Designing a nanobody against a YdhG-like domain-containing protein

The target is a YdhG-like domain-containing protein, or possibly one domain of it. Its site is a mostly helical surface with a few loop residues, mixing charged and nonpolar side chains.

Target sequence: MVQSRAANVDDFMQEVAPERRPALDRLRALCLERFGADSEVMAFGMPAYGDPKSPLVAFNSQKQHIAIYPGRAALDAFAERLAGVDRGGGCVRWKKPDKIDFDLLADILDHVRDTGRGGC

Starting nanobody: EVQLVESGGGLVQPGRSLTLSCAASGFTFSNSFSGWYRQAPGKQRELVAAIYNEVLMYADSVKGRFTISRDNAKNSIYLQMNSLRPEDTALYYCARSDKTSSSWYRWYWGQGTQVTVSS

Here is the predicted structure of the unmutated complex.
């Protein structure tokens, strides 16, 4: 999987497969609402939010799935609601855009914003 | 049945303005993620503008010229397109997303309205 070389998030979105773009636009909107446009940067080839120097959350479109990285602490705090969700130590993943649970993600992002403890 | 119907497209000269409208029926979207996408010949569909709650998003190529707005009383979104350029020529689609009748978010798309900017 090749890390994006896009200079900004708008250019990153042009690299996303067309069928995934609306879902990532919505992820971006969730992040912008919670963290503000001033925090939006490209970090490690991904849109990232929360703190320009040390982002709290990021998301990406990977070959097999869409991933969001709120960090282990946030995911552990939501372990019960994440039962059955494809997750790693610091991320959650969805293969199909229409299966993304935006209500759960909104709550997780609120937690990251309110605690200041993220995965980036 | 949830439907989105776009209107307001047409042929205009460069520098002119158009207002696109998108009326929804079969579901009240309110502050749901909503946006305008466009597809020019030979190009992939791209986001033009989006609105979600109070968050506004614009493609770099339209910032300062286009304005998205929402009228919840009419269950509608609009795109004000000022200072139109030939490169704005495209089929413009309305898209809206919400939990309409299930526990999953659904995406709805209109049929598209053609905007052609030409001398």
């Amino acid at each position: 999987m090749v890390q994006s070389r896009a200079a900004n998030v708008d250019d990153f979105m042009q690299e996303v497969a067309p069928e995934r773009r609306p879902a990532l636009d919505r992820l971006r909107a969730l992040c912008l609402e919670r963290f503000g446009a001033d925090s939006e940067v490209m970090a490690f080839g991904m849109p990232a939010y929360g703190d320009p120097k040390s982002p709290l959350v990021a998301f990406n479109s990977q070959k097999q799935h869409i991933a969001i990285y709120p960090g282990r602490a946030a995911l552990d705090a939501f372990a019960e609601r994440l039962a059955g969700v494809d997750r790693g130590g610091g991320c959650v993943r969805w293969k199909k855009p229409d299966k993304i649970d935006f209500d759960l993600l909104a709550d997780i992002l609120d937690h990251v914003r309110d605690t200041g403890r993220g995965g980036c | 049945e949830v439907q989105l119907v776009e209107s307001g497209g047409g042929l205009v000269q460069p520098g002119r303005s158009l207002t696109l409208s998108c009326a929804a029926s079969g579901f009240t979207f309110s502050n749901s993620f909503s946006g305008w996408y466009r597809q020019a010949p030979g190009k992939q569909r791209e986001l033009v503008a989006a609105i979600y709650n109070e968050v506004l998003m614009y493609a770099d190529s339209v910032k300062g010229r286009f304005t998205i707005s929402r009228d919840n009383a009419k269950n509608s979104i609009y795109l004000q397109m000022n200072s139109l350029r030939p490169e704005d020529t495209a089929l413009y689609y309305c898209a809206r997303s919400d939990k309409t009748s299930s526990s999953w978010y659904r995406w709805y798309w209109g049929q598209g309205t053609q905007v052609t900017v030409s001398s």

All structures and outcomes here are computed predictions about the interface, not measurements. Residues are numbered sequentially along each chain, not by an antibody scheme. Each step mutates the baseline, meaning the best design so far.

1. What happens when Y52L, K99L and Y105L put leucine at three contact positions? The binder's Tyr52 rests on target Ala29 and Leu30, its Lys99 forms a salt bridge with target Asp103, and its Tyr105 hydrogen-bonds to target Arg26 and Asp103. The result is a large predicted loss, and no reliable pose emerges. Leucine offers no ring, charge or hydroxyl, which probably matters, though the blame cannot be divided.

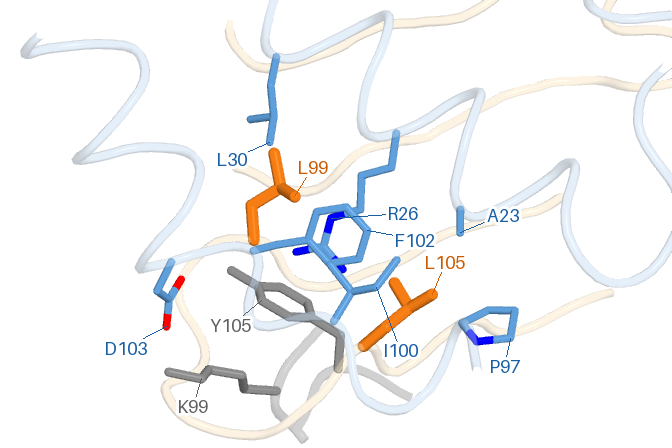
Y105L and K99L, with old side chains in gray, new ones in orange, and target residues including Arg26, Phe102 and Asp103 in blue. Dashes in these pictures mark polar contacts in a single prediction; only those that persist from model to model count as bonds in the text.

2. How do N53V, V55L and S97A fare? In CDR2, Asn53 hydrogen-bonds to target Glu33 and Val55 lies against target Leu32 and Glu33, while Ser97 in CDR3 grazes target Arg26. The variant comes out behind in the prediction. Its placement is uncertain, but one plausible cost is that valine's side chain cannot donate a hydrogen bond to the glutamate.

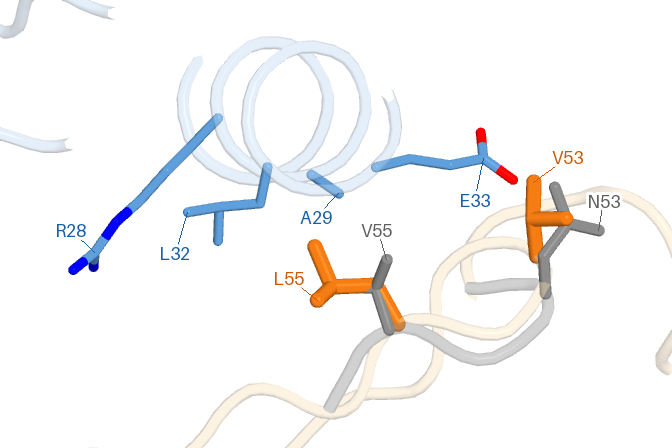
V55L and N53V, overlaid on the earlier pose beside target Leu32 and Glu33.

3. What about N53L with Y58F? The binder again trades away Asn53, the partner of target Glu33, while its Tyr58 has no lasting target contact. This pair is predicted to be deleterious. Without a dependable pose, we can only infer that leucine is a poor neighbor for a carboxylate.

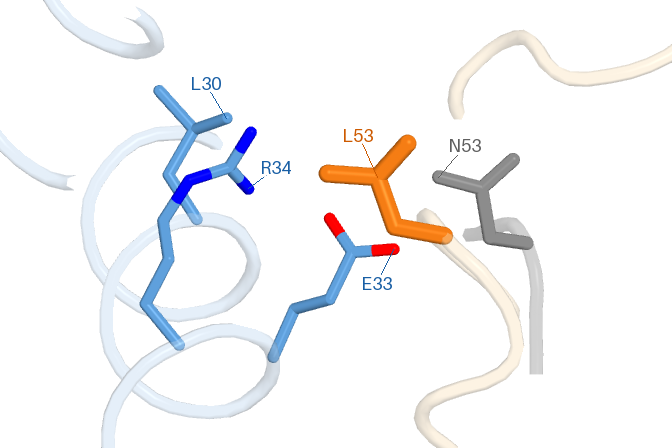
N53L, superimposed on the earlier pose near target Leu30, Glu33 and Arg34.

4. What does Y52N do alone, putting a small amide where the binder's ring covers target Ala29 and Leu30? It is predicted to destabilize the complex greatly, and the nanobody can no longer be placed with confidence. That nonpolar patch seems to need a broad side chain over it, which may also explain part of step 1.

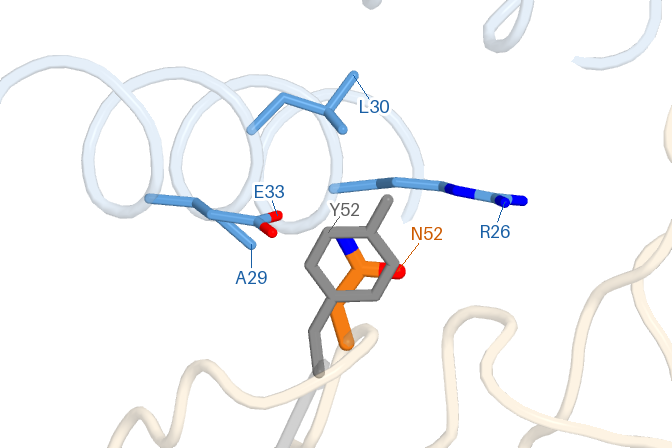
Y52N beside target Arg26, Ala29, Leu30 and Glu33.

5. Where do S97D and R106K in CDR3 lead? The binder's Ser97 only brushes target Arg26, and its Arg106 has no regular partner on the target. The prediction shows a large gain, and both mutations enter the baseline. The new Asp97 lies against target Arg26 and forms a salt bridge with it, while binder Tyr52 picks up contact with target Glu33. The charge pair is the likeliest explanation, although neither mutation is tested alone.

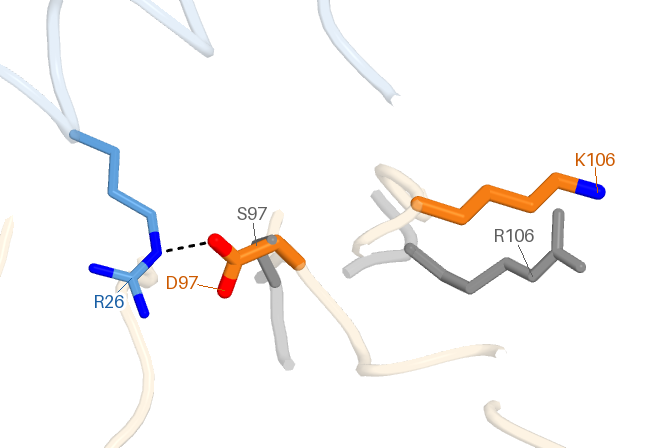
S97D and R106K with target Arg26.

6. Does S103A matter, given that the binder's Ser103 lightly touches target Asp101? It is predicted to be neutral, so the baseline keeps serine. Alanine makes no steady contact, suggesting that the original touch contributes little.

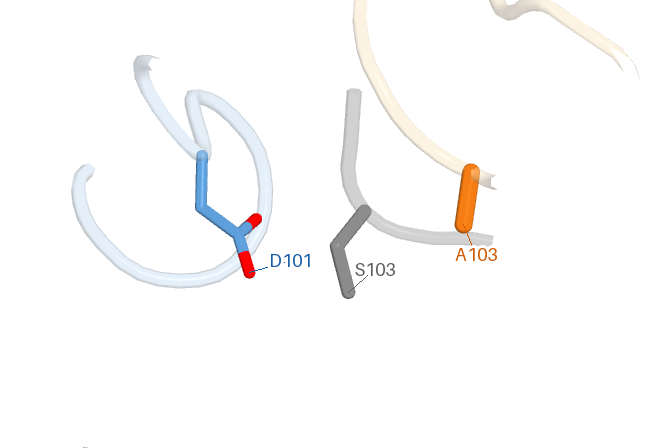
S103A next to target Asp101.

7. What comes of F29Y, which adds a hydroxyl to a CDR1 phenylalanine with no consistent target contact? It comes out ahead in the prediction and is carried forward. The new Tyr29 hydrogen-bonds to target Asp103, and binder Trp107 regains a contact with target Arg26. The hydroxyl probably lets the ring reach a carboxylate that phenylalanine cannot bond to.

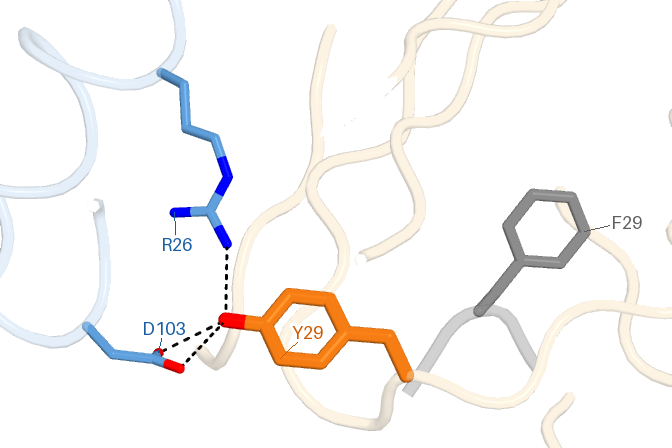
F29Y near target Arg26 and Asp103, with the old binder laid onto the new pose.

8. How does CDR2 respond to N53H and M57K? Its Asn53 bonds to target Glu33, and its Met57 stretches across target Asp25, Arg28, Ala29 and Leu32. The predicted loss is large, and the pose is uncertain. Lysine may be bringing a charge onto a partly nonpolar patch beside an arginine, but the histidine could also contribute.

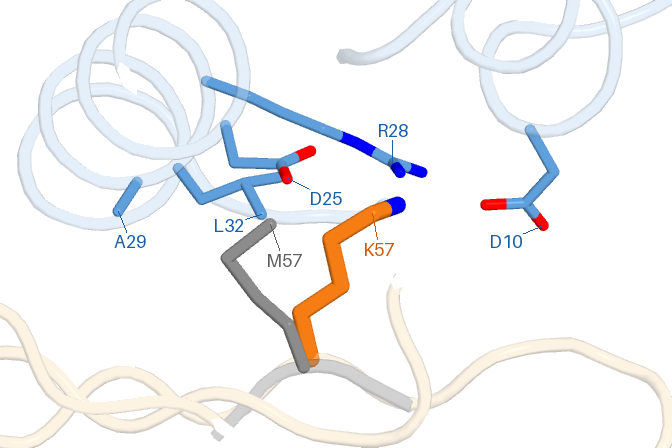
M57K, overlaid on the earlier pose among target Asp25, Arg28, Ala29 and Leu32.

9. What follows from N53Y with Y105M? Binder Asn53 still pairs with target Glu33. Binder Tyr105 now lies along target Ile100, Asp101 and Phe102, with hydrogen bonds to target Asp103 and, backbone to backbone, target Asp98. The pair is predicted to destabilize the complex. The new Tyr53 only skims target Glu33, and the methionine scarcely reaches target Asp98 and Phe102. Binder Tyr29 and Asn31 also lose their hydrogen bonds to the target, so the disruption appears to spread to CDR1.

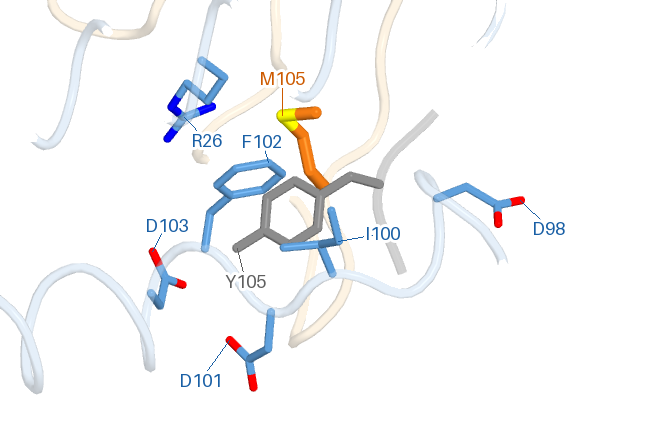
Y105M with target Arg26, Asp98 and Ile100 through Asp103.

10. Suppose Y29N, Y52I and V55L come together: what then? The binder's Tyr29 bonds to target Asp103, its Tyr52 covers target Arg26, Ala29 and Leu30, and its Val55 meets target Leu32 and Glu33. This variant falls far behind in the prediction. The asparagine makes no steady contact, the isoleucine makes only glancing ones, and nearby packing shifts. The leucine does reach target Ala29 as well, but losing both rings probably outweighs that.

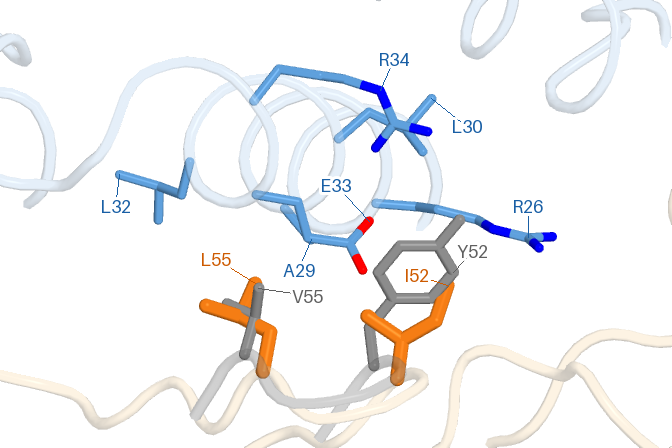
Y52I and V55L near target Arg26, Ala29, Leu30, Leu32 and Glu33.

11. What is the effect of Y52F and N53R? One removes the hydroxyl from the ring over target Arg26, Ala29 and Leu30, and the other replaces the amide bonded to target Glu33. The prediction is about level, and neither is kept. Phenylalanine preserves the packing, while arginine forms a salt bridge with target Glu33. The ring seems to matter more than its hydroxyl, though the two mutations could be offsetting each other.

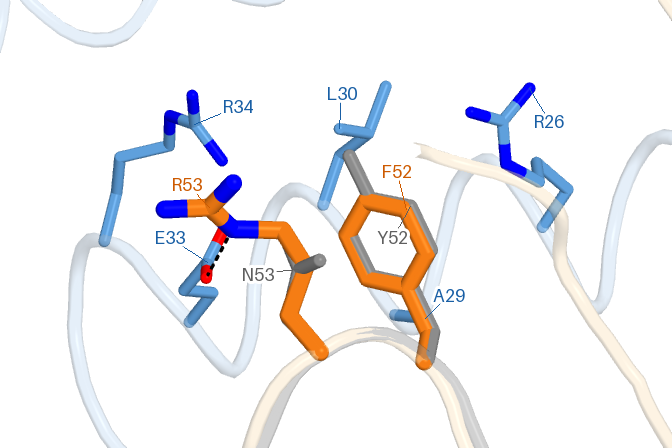
Y52F and N53R with target Arg26, Ala29, Leu30 and Glu33.

12. How does W107S turn out, shrinking a CDR3 tryptophan that leans on target Pro22 and Arg26? It brings a predicted loss. Serine makes no lasting contact, binder Tyr29 and Asn31 lose their hydrogen bonds, and binder Tyr37 comes off target Pro22. The bulky indole may therefore help seat its neighbors as well as making contacts of its own.

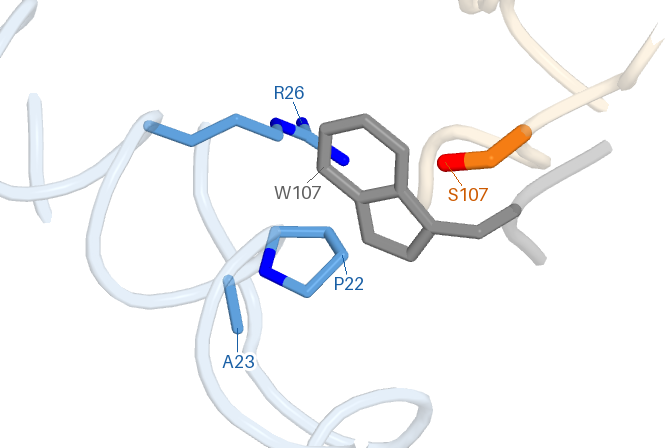
W107S beside target Pro22, Ala23 and Arg26.

13. What should we expect from N31V, F33Y and S102N? The binder's Asn31 has a backbone hydrogen bond to target Arg26, its Phe33 sits on target Asp25, Arg26 and Ala29, and its Ser102 has no steady target partner. The combination is predicted to be strongly deleterious. No trustworthy pose results, so contacts cannot tell us which mutation is responsible.

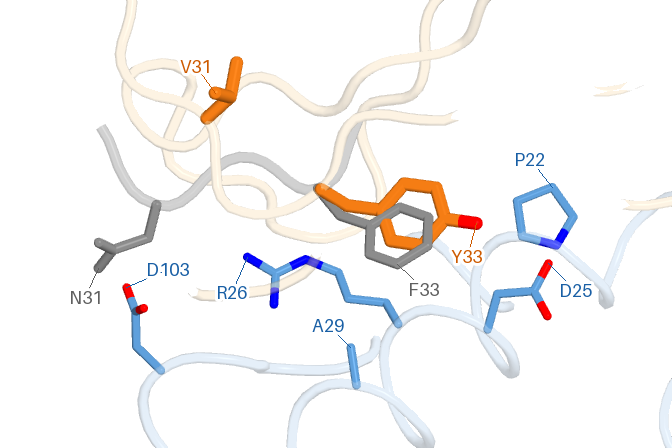
F33Y and N31V, superimposed on the earlier pose near target Asp25, Arg26 and Ala29.

14. Which way do N53R, D98E and W104E move the design? On the binder, Asn53 bonds to target Glu33, Asp98 has no regular target contact, and Trp104 rests against target Lys99. Together they are predicted to stabilize the complex, and all three join the baseline. The new Arg53 forms a salt bridge with target Glu33, and the new Glu104 forms one with target Lys99, while binder Glu98 finds no steady partner. Matching charges may help, but no mutation is isolated, and the same arginine brings no net gain in step 11.

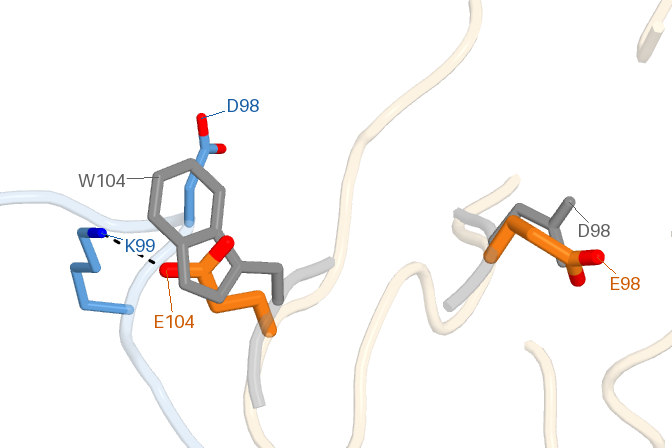
W104E and D98E with target Asp98 and Lys99.

15. What does E104N do, taking the charge off the binder residue paired with target Lys99? The prediction hardly moves, and glutamate stays. Asparagine only grazes target Asp98 and Lys99, so that salt bridge appears dispensable. The preceding gain may owe more to removing tryptophan or to the accompanying mutations.

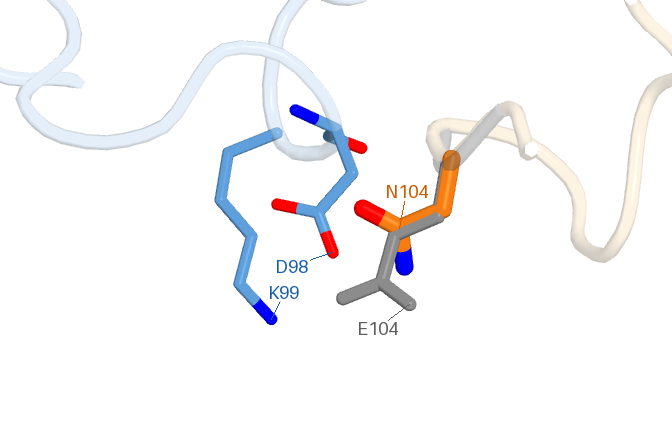
E104N near target Asp98 and Lys99.

16. And F33Y by itself, adding a hydroxyl to the CDR1 ring on target Asp25, Arg26 and Ala29? It comes out behind in the prediction. Tyrosine touches the same residues and binder Tyr105 gains contact with target Ile100, so the contacts do not explain the loss. Perhaps the hydroxyl is partly buried without a partner.

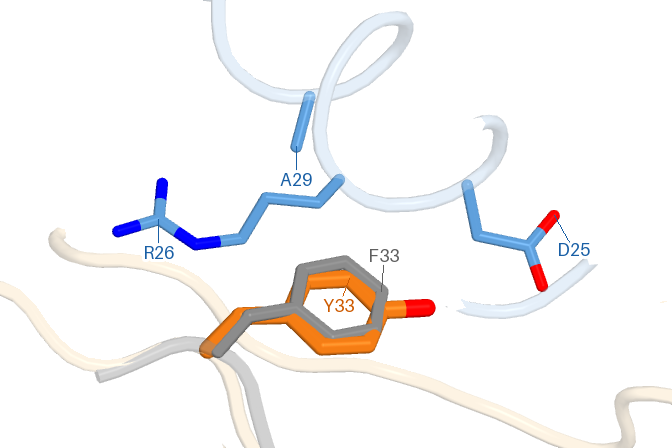
F33Y against target Asp25, Arg26 and Ala29.

The best design is the one from step 14, far ahead of the start in the prediction. It carries F29Y, N53R, S97D, D98E, W104E and R106K.

Final nanobody: EVQLVESGGGLVQPGRSLTLSCAASGFTYSNSFSGWYRQAPGKQRELVAAIYREVLMYADSVKGRFTISRDNAKNSIYLQMNSLRPEDTALYYCARDEKTSSSEYKWYWGQGTQVTVSS

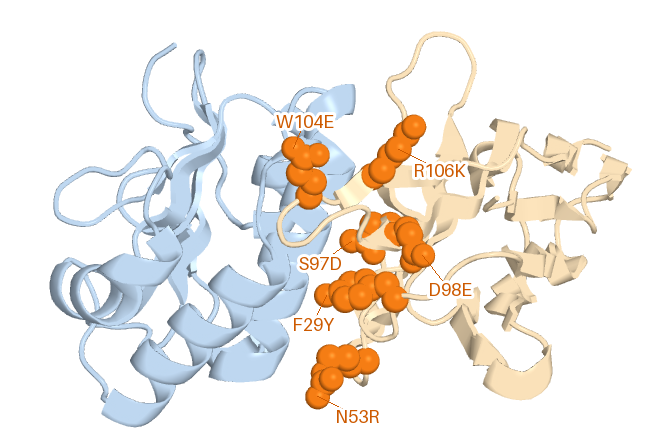
The final complex, with the target in pale blue, the binder in pale orange, and side chains that differ from the start as orange spheres.

What, then, does this target want from a binder? The predictions favor broad aromatic and nonpolar side chains over the helix from target Pro22 to Glu33. That means a ring at binder position 52, phenylalanine at 33 and tryptophan at 107, each supported by a single mutation that fares worse. Binder Met57 on that helix and Tyr105 beside target Phe102 also look worth keeping, although their evidence comes from combined mutations.

Around this core, the predictions favor matched polar partners: aspartate at binder position 97 for target Arg26, and tyrosine at binder position 29 for target Asp103. Arginine or asparagine at binder position 53 suits target Glu33, while binder positions 103 and 104 tolerate alanine and asparagine, respectively. The predictions argue against replacing the core rings with smaller side chains or adding a hydroxyl at binder position 33 and, less certainly, against a nonpolar side chain at 53 or a lysine at 57.